Biochemist: The target is a nuclear transport factor 2 family protein from Loigolactobacillus: MNKAQATQFMTVLYRDVMSRFALDKLDQYFTSNYLQTTNGQQLNYSQVKQHLANLQQNLDHLVFSYFHDVVFDEATQTITVAYQLTATQHNGHQALAEVISIFTFTNDKLSRCHELIIPLMQDDRSFIDLATK

The starting antibody Fv, numbered sequentially along each chain, is: VH: EVQLVESGGGLVQPGKSLKLSCEASGFTFSDYAMHWVRQAPGRGLESVAYITGDSDKIKYADAVKGRFTVSRDNAKNLLFLQMNILKSEDTAMYYCARLGSKSAYWGQGTMVTVSS VL: DIQMTQSPSSLPASLGDRVTINCQASQDFLGFLNWYQQKPGKAPKLLIYYADRLADGVPSRFSGSGSGRDSSFTISSLESEDIGSYYCQQYVKAPWTFGPGTKLEIK

Computed backbone of the complex, before any changes:
Amino acid sequence: MNKAQATQFMTVLYRDVMSRFALDKLDQYFTSNYLQTTNGQQLNYSQVKQHLANLQQNLDHLVFSYFHDVVFDEATQTITVAYQLTATQHNGHQALAEVISIFTFTNDKLSRCHELIIPLMQDDRSFIDLATK
Amino acid sequence: EVQLVESGGGLVQPGKSLKLSCEASGFTFSDYAMHWVRQAPGRGLESVAYITGDSDKIKYADAVKGRFTVSRDNAKNLLFLQMNILKSEDTAMYYCARLGSKSAYWGQGTMVTVSS
Amino acid sequence: DIQMTQSPSSLPASLGDRVTINCQASQDFLGFLNWYQQKPGKAPKLLIYYADRLADGVPSRFSGSGSGRDSSFTISSLESEDIGSYYCQQYVKAPWTFGPGTKLEIK
Repeated sequence: MNKAQATQFMTVLYRDVMSRFALDKLDQYFTSNYLQTTNGQQLNYSQVKQHLANLQQNLDHLVFSYFHDVVFDEATQTITVAYQLTATQHNGHQALAEVISIFTFTNDKLSRCHELIIPLMQDDRSFIDLATK
Repeated sequence: EVQLVESGGGLVQPGKSLKLSCEASGFTFSDYAMHWVRQAPGRGLESVAYITGDSDKIKYADAVKGRFTVSRDNAKNLLFLQMNILKSEDTAMYYCARLGSKSAYWGQGTMVTVSS
Repeated sequence: DIQMTQSPSSLPASLGDRVTINCQASQDFLGFLNWYQQKPGKAPKLLIYYADRLADGVPSRFSGSGSGRDSSFTISSLESEDIGSYYCQQYVKAPWTFGPGTKLEIK
């Protein structure tokens, strides 16, 4: 992939699949051996899918901003994206976080992610807890 | 199972007040934002009021702002709509609703008629 | 408040027809748009969520699409039980506002 293609891939994934909890489409974007490290916690593809299912049960909205920073290295097929994440709970409360994610492509699918999620407010740590329940 | 039951509707003269109630059951009431939605006879759905689970954020439709007050008693699983200075255009079926992203629950509605 | 419009306001159609109803929001709804069916004397029923996802138990002849400010709702082949009113609803910003409705009638 080139930078434009990789950026479009991530944009479609986040806005059309992740934000809509389209779990049936995840295998179009991730390799079966995908591995993610989020805040030091390691998740495989099945665990990420379960994580998204848990978010779907606990949230009314999951919104990803446009990528305010994008870095792409064509030689390693690696994209870094930075964005804000807003989650709205069923009681109407919102949690906000800043996210930096580094993804590696293998055969035009995501095979690895290393990311940090930083809450923007004190009680936004519960966003991660909502996702792990 | 989720149930919402409205009460307090009736015939009332313009300028008078009426208080609607909604009793919720089958879910943890305080975990959910709640809505009042109305429908005038032969007309469409119109959002009236919104209240967060802990009542810290409240929104009203422009047509009722300053006249209607939404509140809730989480200990009793009750949602309220205080309607003051009623007008003929407030005549509608009033629904209590729990509206979410992938599910929606509505009561049967309570009819409010504002007529001389 | 986010203003919602729908077209057409009334839609006469024949059994078996493909029916399309359009909805527009005054702001980007970010995919947070629902479609409801309401039959006379009944509370609304959720059909479509996230603009294009079918709610549980809803027949596959119903579908939705849309992004930005625009959404459409389609019945692929109209059946007699589909008579009623259809409403779009945004849930990106409270209060959750509804479109004015489309009354679907058999001609």

Structural biologist: All structures and binding outcomes here are computed predictions, not measurements.

Biochemist: What happens to affinity with heavy-chain Y32E, G100S and S101T plus light-chain Y50N?

Structural biologist: Predicted affinity falls sharply. In the baseline, our best design so far, heavy-chain Y32 rests against target H90, G100 grazes D60, and S101 hydrogen-bonds to D60's backbone. Light-chain Y50 lies against target R20 and F21. The variant has no reliable placement, so removing two aromatic rings is only a possible cause.

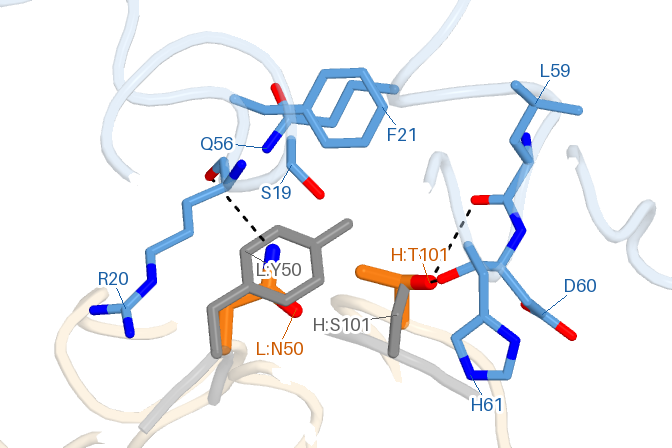
Heavy-chain S101T and light-chain Y50N near target R20, F21 and D60, with old side chains gray, new ones orange and target residues blue. Here and below, any dashes link polar atoms that lie close in one sampled model; the description keeps to bonds found in a majority of the models.

Biochemist: Would a variant with heavy-chain A33H and light-chain D52K, R53Y and V92S bind better or worse?

Structural biologist: Much worse, by prediction, and again its position is uncertain. Originally, heavy-chain A33 bonds backbone to backbone with target H90. Light-chain D52 salt-bridges target R20, R53 bonds to the R20 and F21 backbone, and V92 brushes H61. Lysine at 52 could repel R20, but four swaps share the result.

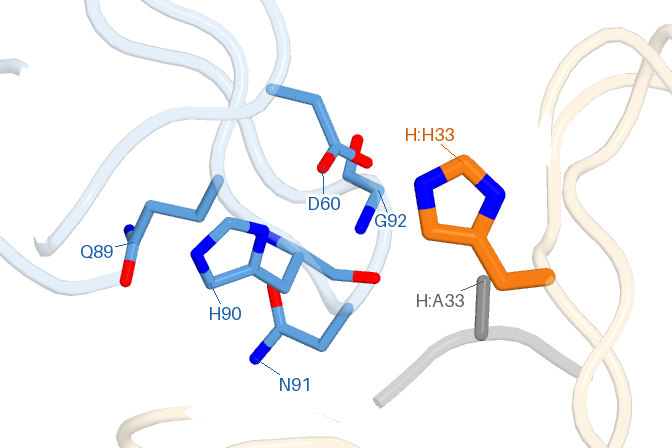
Heavy-chain A33H near target H90, N91 and G92.

Biochemist: What's your estimate for light-chain G31H: does it strengthen, weaken or preserve binding?

Structural biologist: It strengthens binding, by this estimate, and becomes the baseline. Glycine in this CDR-L1 position hardly reaches target R20. Histidine packs against S19 and R20 and hydrogen-bonds to the S19 backbone, while light-chain L30 gains contact with target V63. A polar ring seems to fill unused space beside the target's helix.

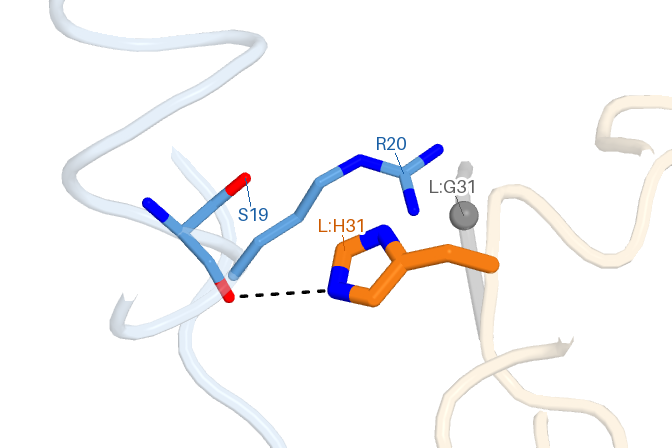
Light-chain G31H beside target S19 and R20.

Biochemist: Does heavy-chain G53D lose or gain affinity?

Structural biologist: It loses a great deal of predicted affinity. Aspartate keeps this CDR-H2 glycine's backbone bond to target N91, adds packing there and hydrogen-bonds to H93, so the contacts don't explain the loss. Perhaps the loop needs glycine's freedom to bend.

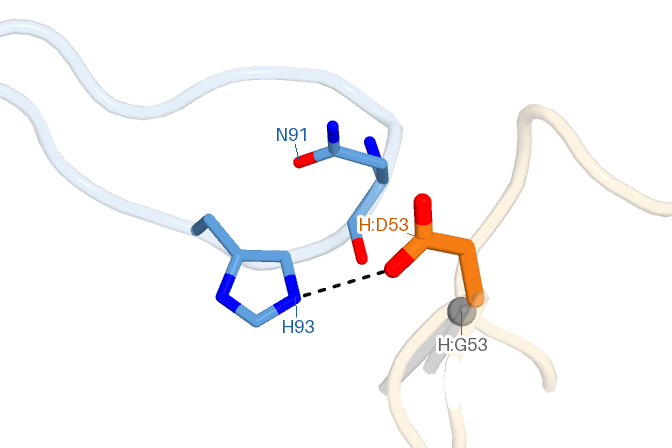
Heavy-chain G53D beside target N91 and H93.

Biochemist: Up, down or flat after heavy-chain G100L and K102R with light-chain L30Y and F32L?

Structural biologist: Up, in the prediction, and all four carry forward. In CDR-H3, L100 packs against target D60 and H90, where glycine only grazed D60. R102 bonds to the backbone of target Q56 and L59, where lysine just leaned on Q56. Light-chain Y30 retains contact with target V63, and L32 with H61 and V63. Light-chain D28 gains a bond to target Y66, while Y91 loses one to H61. Leucine's bulk and arginine's extra hydrogen-bond donors plausibly help, though neither is isolated.

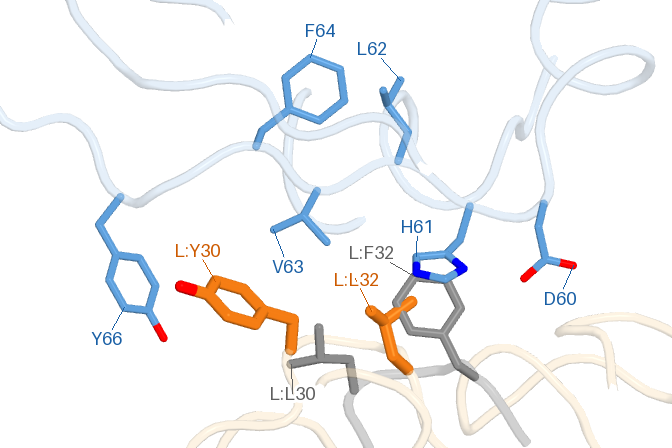
Light-chain F32L and L30Y near target H61, V63 and Y66.

Biochemist: Is the binder improved by heavy-chain S101N?

Structural biologist: It appears not; predicted binding worsens greatly. Serine makes three hydrogen bonds with target D60, and asparagine keeps only the one from its own backbone. Heavy-chain R102 also lets go of target L59, and light-chain H31 of S19. The larger amide may fit poorly and disturb its neighbors.

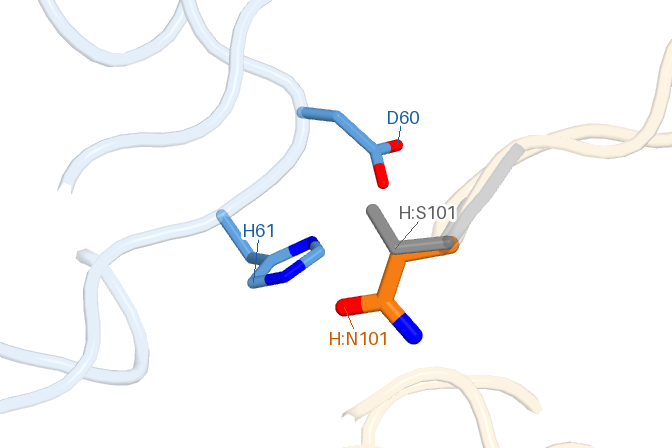
Heavy-chain S101N beside target D60 and H61.

Biochemist: How does affinity respond to heavy-chain D31T, Y32F, S101G and R102K?

Structural biologist: It falls steeply in the model. Heavy-chain T31 and F32 preserve the contacts with target N91 and H90. But G101 has no hydroxyl to offer target D60, and K102 only skims Q56, without arginine's bonds to the target backbone. That points toward the CDR-H3 swaps without separating them.

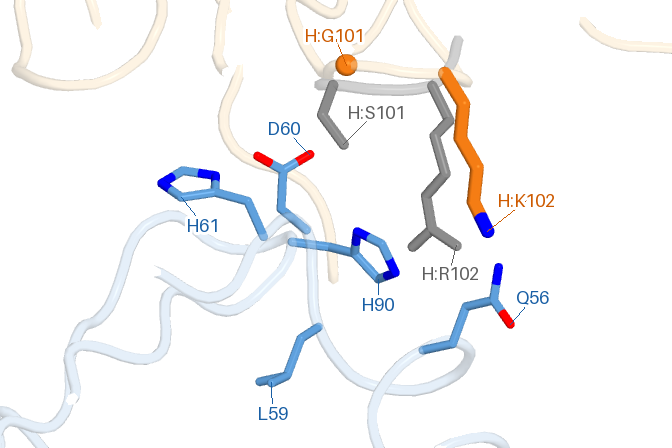
Heavy-chain R102K and S101G near target Q56, L59 and D60.

Biochemist: Better or worse than the baseline with heavy-chain S101K and light-chain A51L, R53T and Y91T?

Structural biologist: Far worse, as computed. Heavy-chain K101 packs against target D60 and H61 but loses serine's side-chain bonds, and forms no salt bridge despite its charge. Light-chain positions 51 and 53 lose touch with target R20, and 91 with H61. CDR-L1 also sheds contacts with target S19, V63 and Y66, so the damage looks widespread.

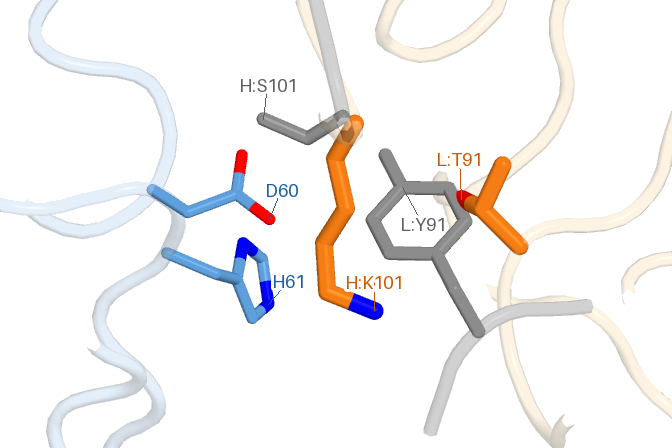
Heavy-chain S101K and light-chain Y91T near target D60 and H61.

Biochemist: Would you expect heavy-chain A33Y, Y50N and D54I with light-chain Y50E to strengthen, weaken or preserve binding?

Structural biologist: They roughly preserve it, by this estimate, so the baseline stays. Heavy-chain Y33 keeps its backbone bond to target H90 and adds packing on N91 and G92, while N50 and I54 give up contacts with G92 and H93. Light-chain E50 retains only its backbone bond to target R20, but D28 gains a salt bridge to R15. Gains may offset losses, which even include heavy-chain S101's side-chain bonds to target D60.

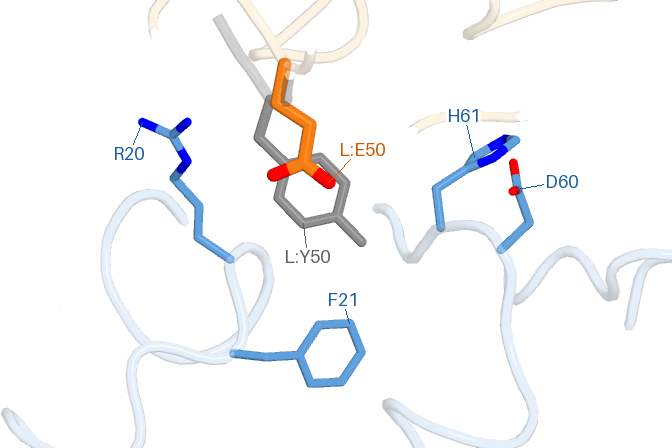
Light-chain Y50E near target R20, F21 and D60.

Biochemist: Any affinity gained or lost with heavy-chain I58K?

Structural biologist: Neither is predicted, and the swap isn't kept. This CDR-H2 position makes no lasting target contact with either side chain, which probably explains its indifference to charge.

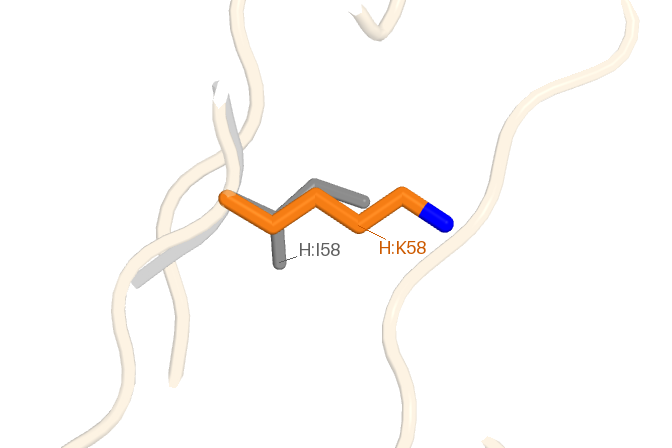
Heavy-chain I58K, with no target residue close enough to draw.

Biochemist: Light-chain H31N: up, down or flat?

Structural biologist: Far down, in the prediction. Histidine now bonds to the backbone of both target S19 and L62. Asparagine bonds to R20 and the R15 backbone instead and stops packing against S19, while light-chain L32 loses target V63. Since histidine also outranks glycine, its ring's shape and reach seem to matter beyond simple polarity.

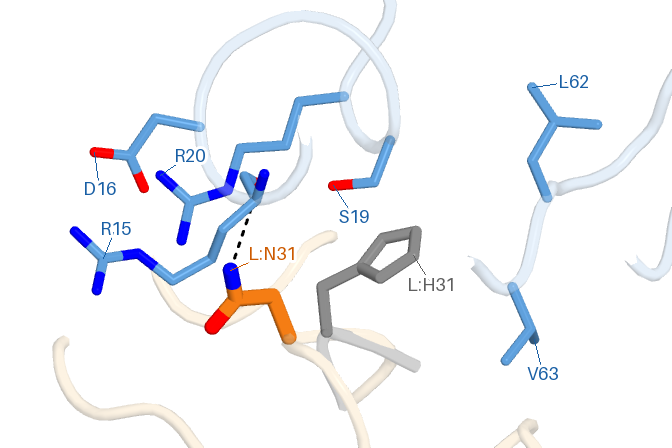
Light-chain H31N among target R15, S19, R20 and L62.

Biochemist: Do light-chain F29V, Y91L, V92L and A94V improve the binder?

Structural biologist: It appears so in the model, and this step sets the new baseline. Light-chain L91 touches target H61 more lightly than tyrosine did, L92 just reaches V63, and positions 29 and 94 remain out of contact. The benefit may be indirect, through loop positioning: light-chain D28 gains a salt bridge to target R15, and Y30 packs against that arginine. Heavy-chain S101 trades its bond to target D60's backbone for one to H61.

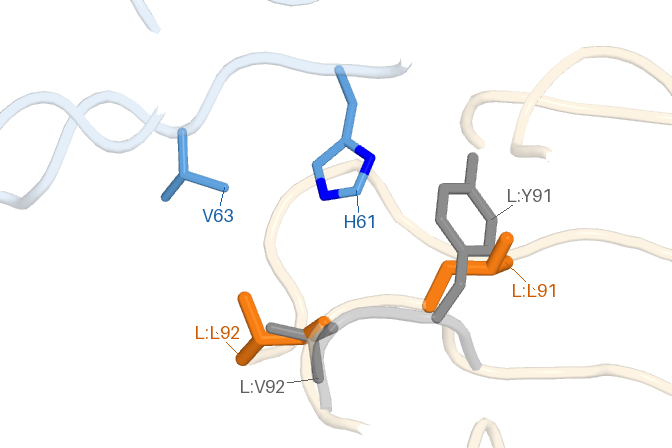
Light-chain Y91L and V92L near target H61 and V63.

Biochemist: What do heavy-chain D31E and G53S with light-chain Y50I and R53F do to affinity?

Structural biologist: Predicted affinity drops a long way. Both heavy-chain positions keep their backbone bonds to target N91, although glycine 53 is again replaced. Light-chain I50 holds target R20 but loses tyrosine's contacts with F21 and D60, and F53 packs against R20 instead of bonding to its backbone. Heavy-chain R102 also releases target Q56 and L59. Any of these could contribute.

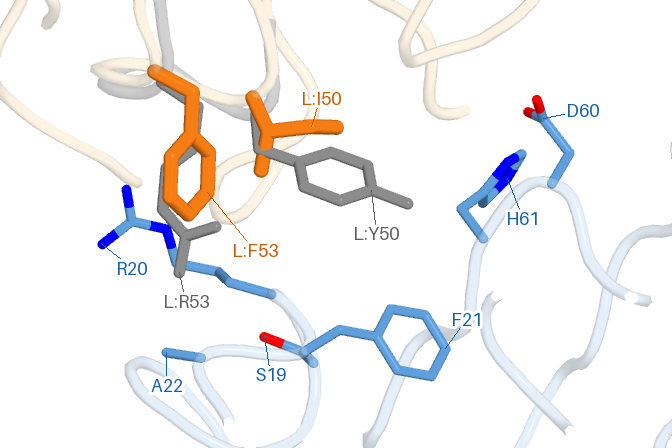
Light-chain Y50I and R53F near target R20, F21 and D60.

Biochemist: Would the heavy-chain S30Y variant bind better or worse?

Structural biologist: About the same is the expectation, so serine stays. Either residue only brushes target N91, suggesting that the ring finds little to pack against. Light-chain R53 loses its bond to target R20 without evident cost.

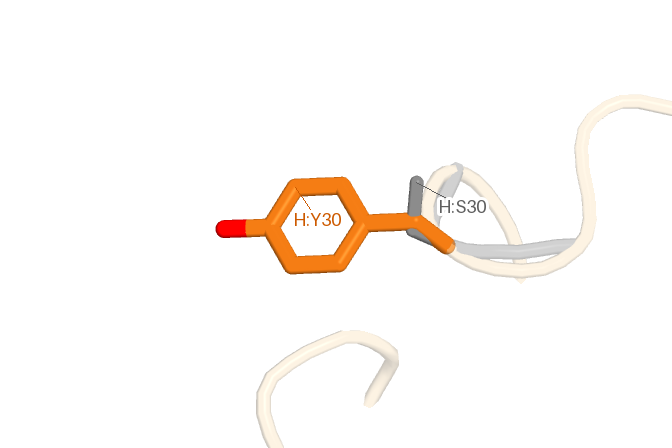
Heavy-chain S30Y, with no target residue near enough to show.

Biochemist: What's your estimate for heavy-chain D31W with light-chain L32I, A51I and R53N?

Structural biologist: They weaken binding, by this estimate. Heavy-chain W31 keeps the backbone bond to target N91, and light-chain I32 still meets H61. Light-chain I51, like alanine, only skims target R20, and N53 drops arginine's bond to it. Light-chain Y50 and D52 also lose packing against target F21 and R20, so a looser CDR-L2 is a plausible cause.

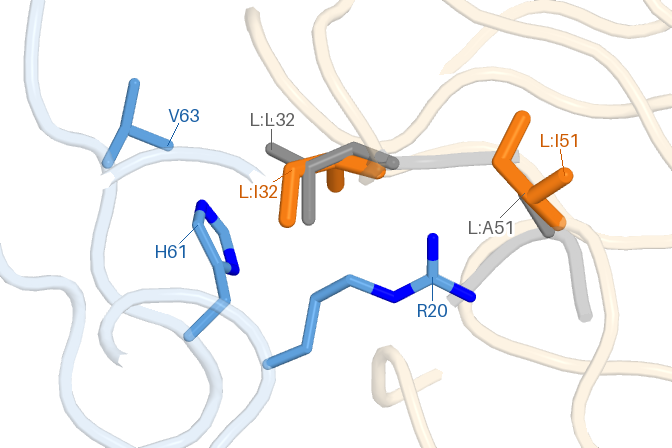
Light-chain L32I and A51I near target R20, H61 and V63.

Biochemist: Is affinity lost or gained with heavy-chain L100F and light-chain D28T, Y30K and D52G?

Structural biologist: Much is lost, according to the prediction. Heavy-chain F100 packs against target D60 and H90 as leucine does. Light-chain K30 keeps target V63 and bonds to the F64 backbone, but loses R15 and S65. Light-chain T28 and G52 leave the interface, removing the salt bridges to target R15 and R20 and the bond to Y66. Losing both acids probably hurts, though neither is changed alone here.

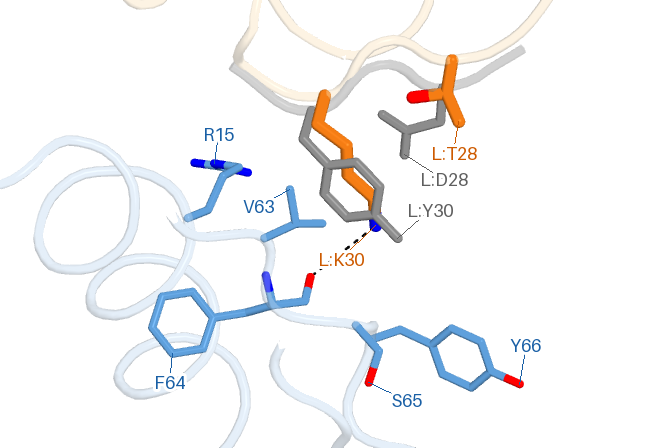
Light-chain Y30K and D28T near target R15, V63, F64 and Y66.

Biochemist: Which design comes out best overall?

Structural biologist: The one with heavy-chain G100L and K102R and light-chain F29V, L30Y, G31H, F32L, Y91L, V92L and A94V. It has a confidently modeled interface and is predicted to bind far better than the start: VH: EVQLVESGGGLVQPGKSLKLSCEASGFTFSDYAMHWVRQAPGRGLESVAYITGDSDKIKYADAVKGRFTVSRDNAKNLLFLQMNILKSEDTAMYYCARLLSRSAYWGQGTMVTVSS VL: DIQMTQSPSSLPASLGDRVTINCQASQDVYHLLNWYQQKPGKAPKLLIYYADRLADGVPSRFSGSGSGRDSSFTISSLESEDIGSYYCQQLLKVPWTFGPGTKLEIK

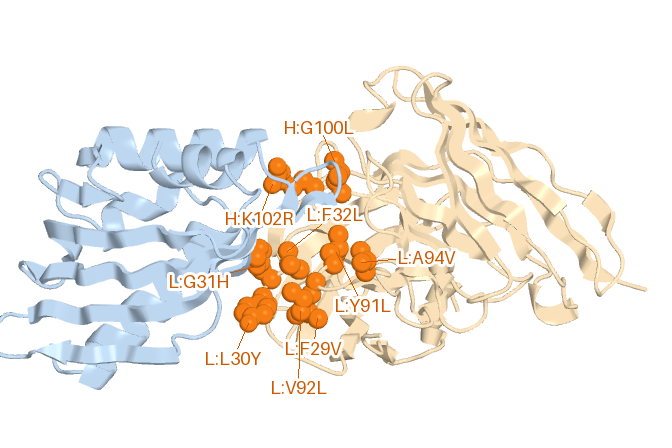
The final complex, with the target pale blue, the binder pale orange and side chains that differ from the start as orange spheres.

Biochemist: So what does this target want from a binder?

Structural biologist: Single swaps give the clearest guidance: the predictions favor histidine at light-chain 31 against target S19 and R20, a small serine at heavy-chain 101 beside D60, and glycine at heavy-chain 53 beside N91.

Grouped swaps suggest the rest. Favored designs have light-chain aspartates at 28 and 52 facing target R15 and R20, tyrosine at 30 across R15, V63 and S65, and leucine at 32 against H61. Light-chain Y50 covers target R20 and F21, though one variant does as well without it. On the heavy chain, the predictions favor nonpolar bulk at 100 against target D60 and H90, and arginine at 102 reaching the Q56, L59 and D60 backbone. Heavy-chain 31 to 33 hold target H90 and N91 largely through backbone bonds.

They argue against replacing heavy-chain G53 or S101, swapping light-chain H31 for asparagine, or removing the acids that face the target's arginines. Peripheral swaps at heavy-chain 30 and 58 bring no predicted benefit.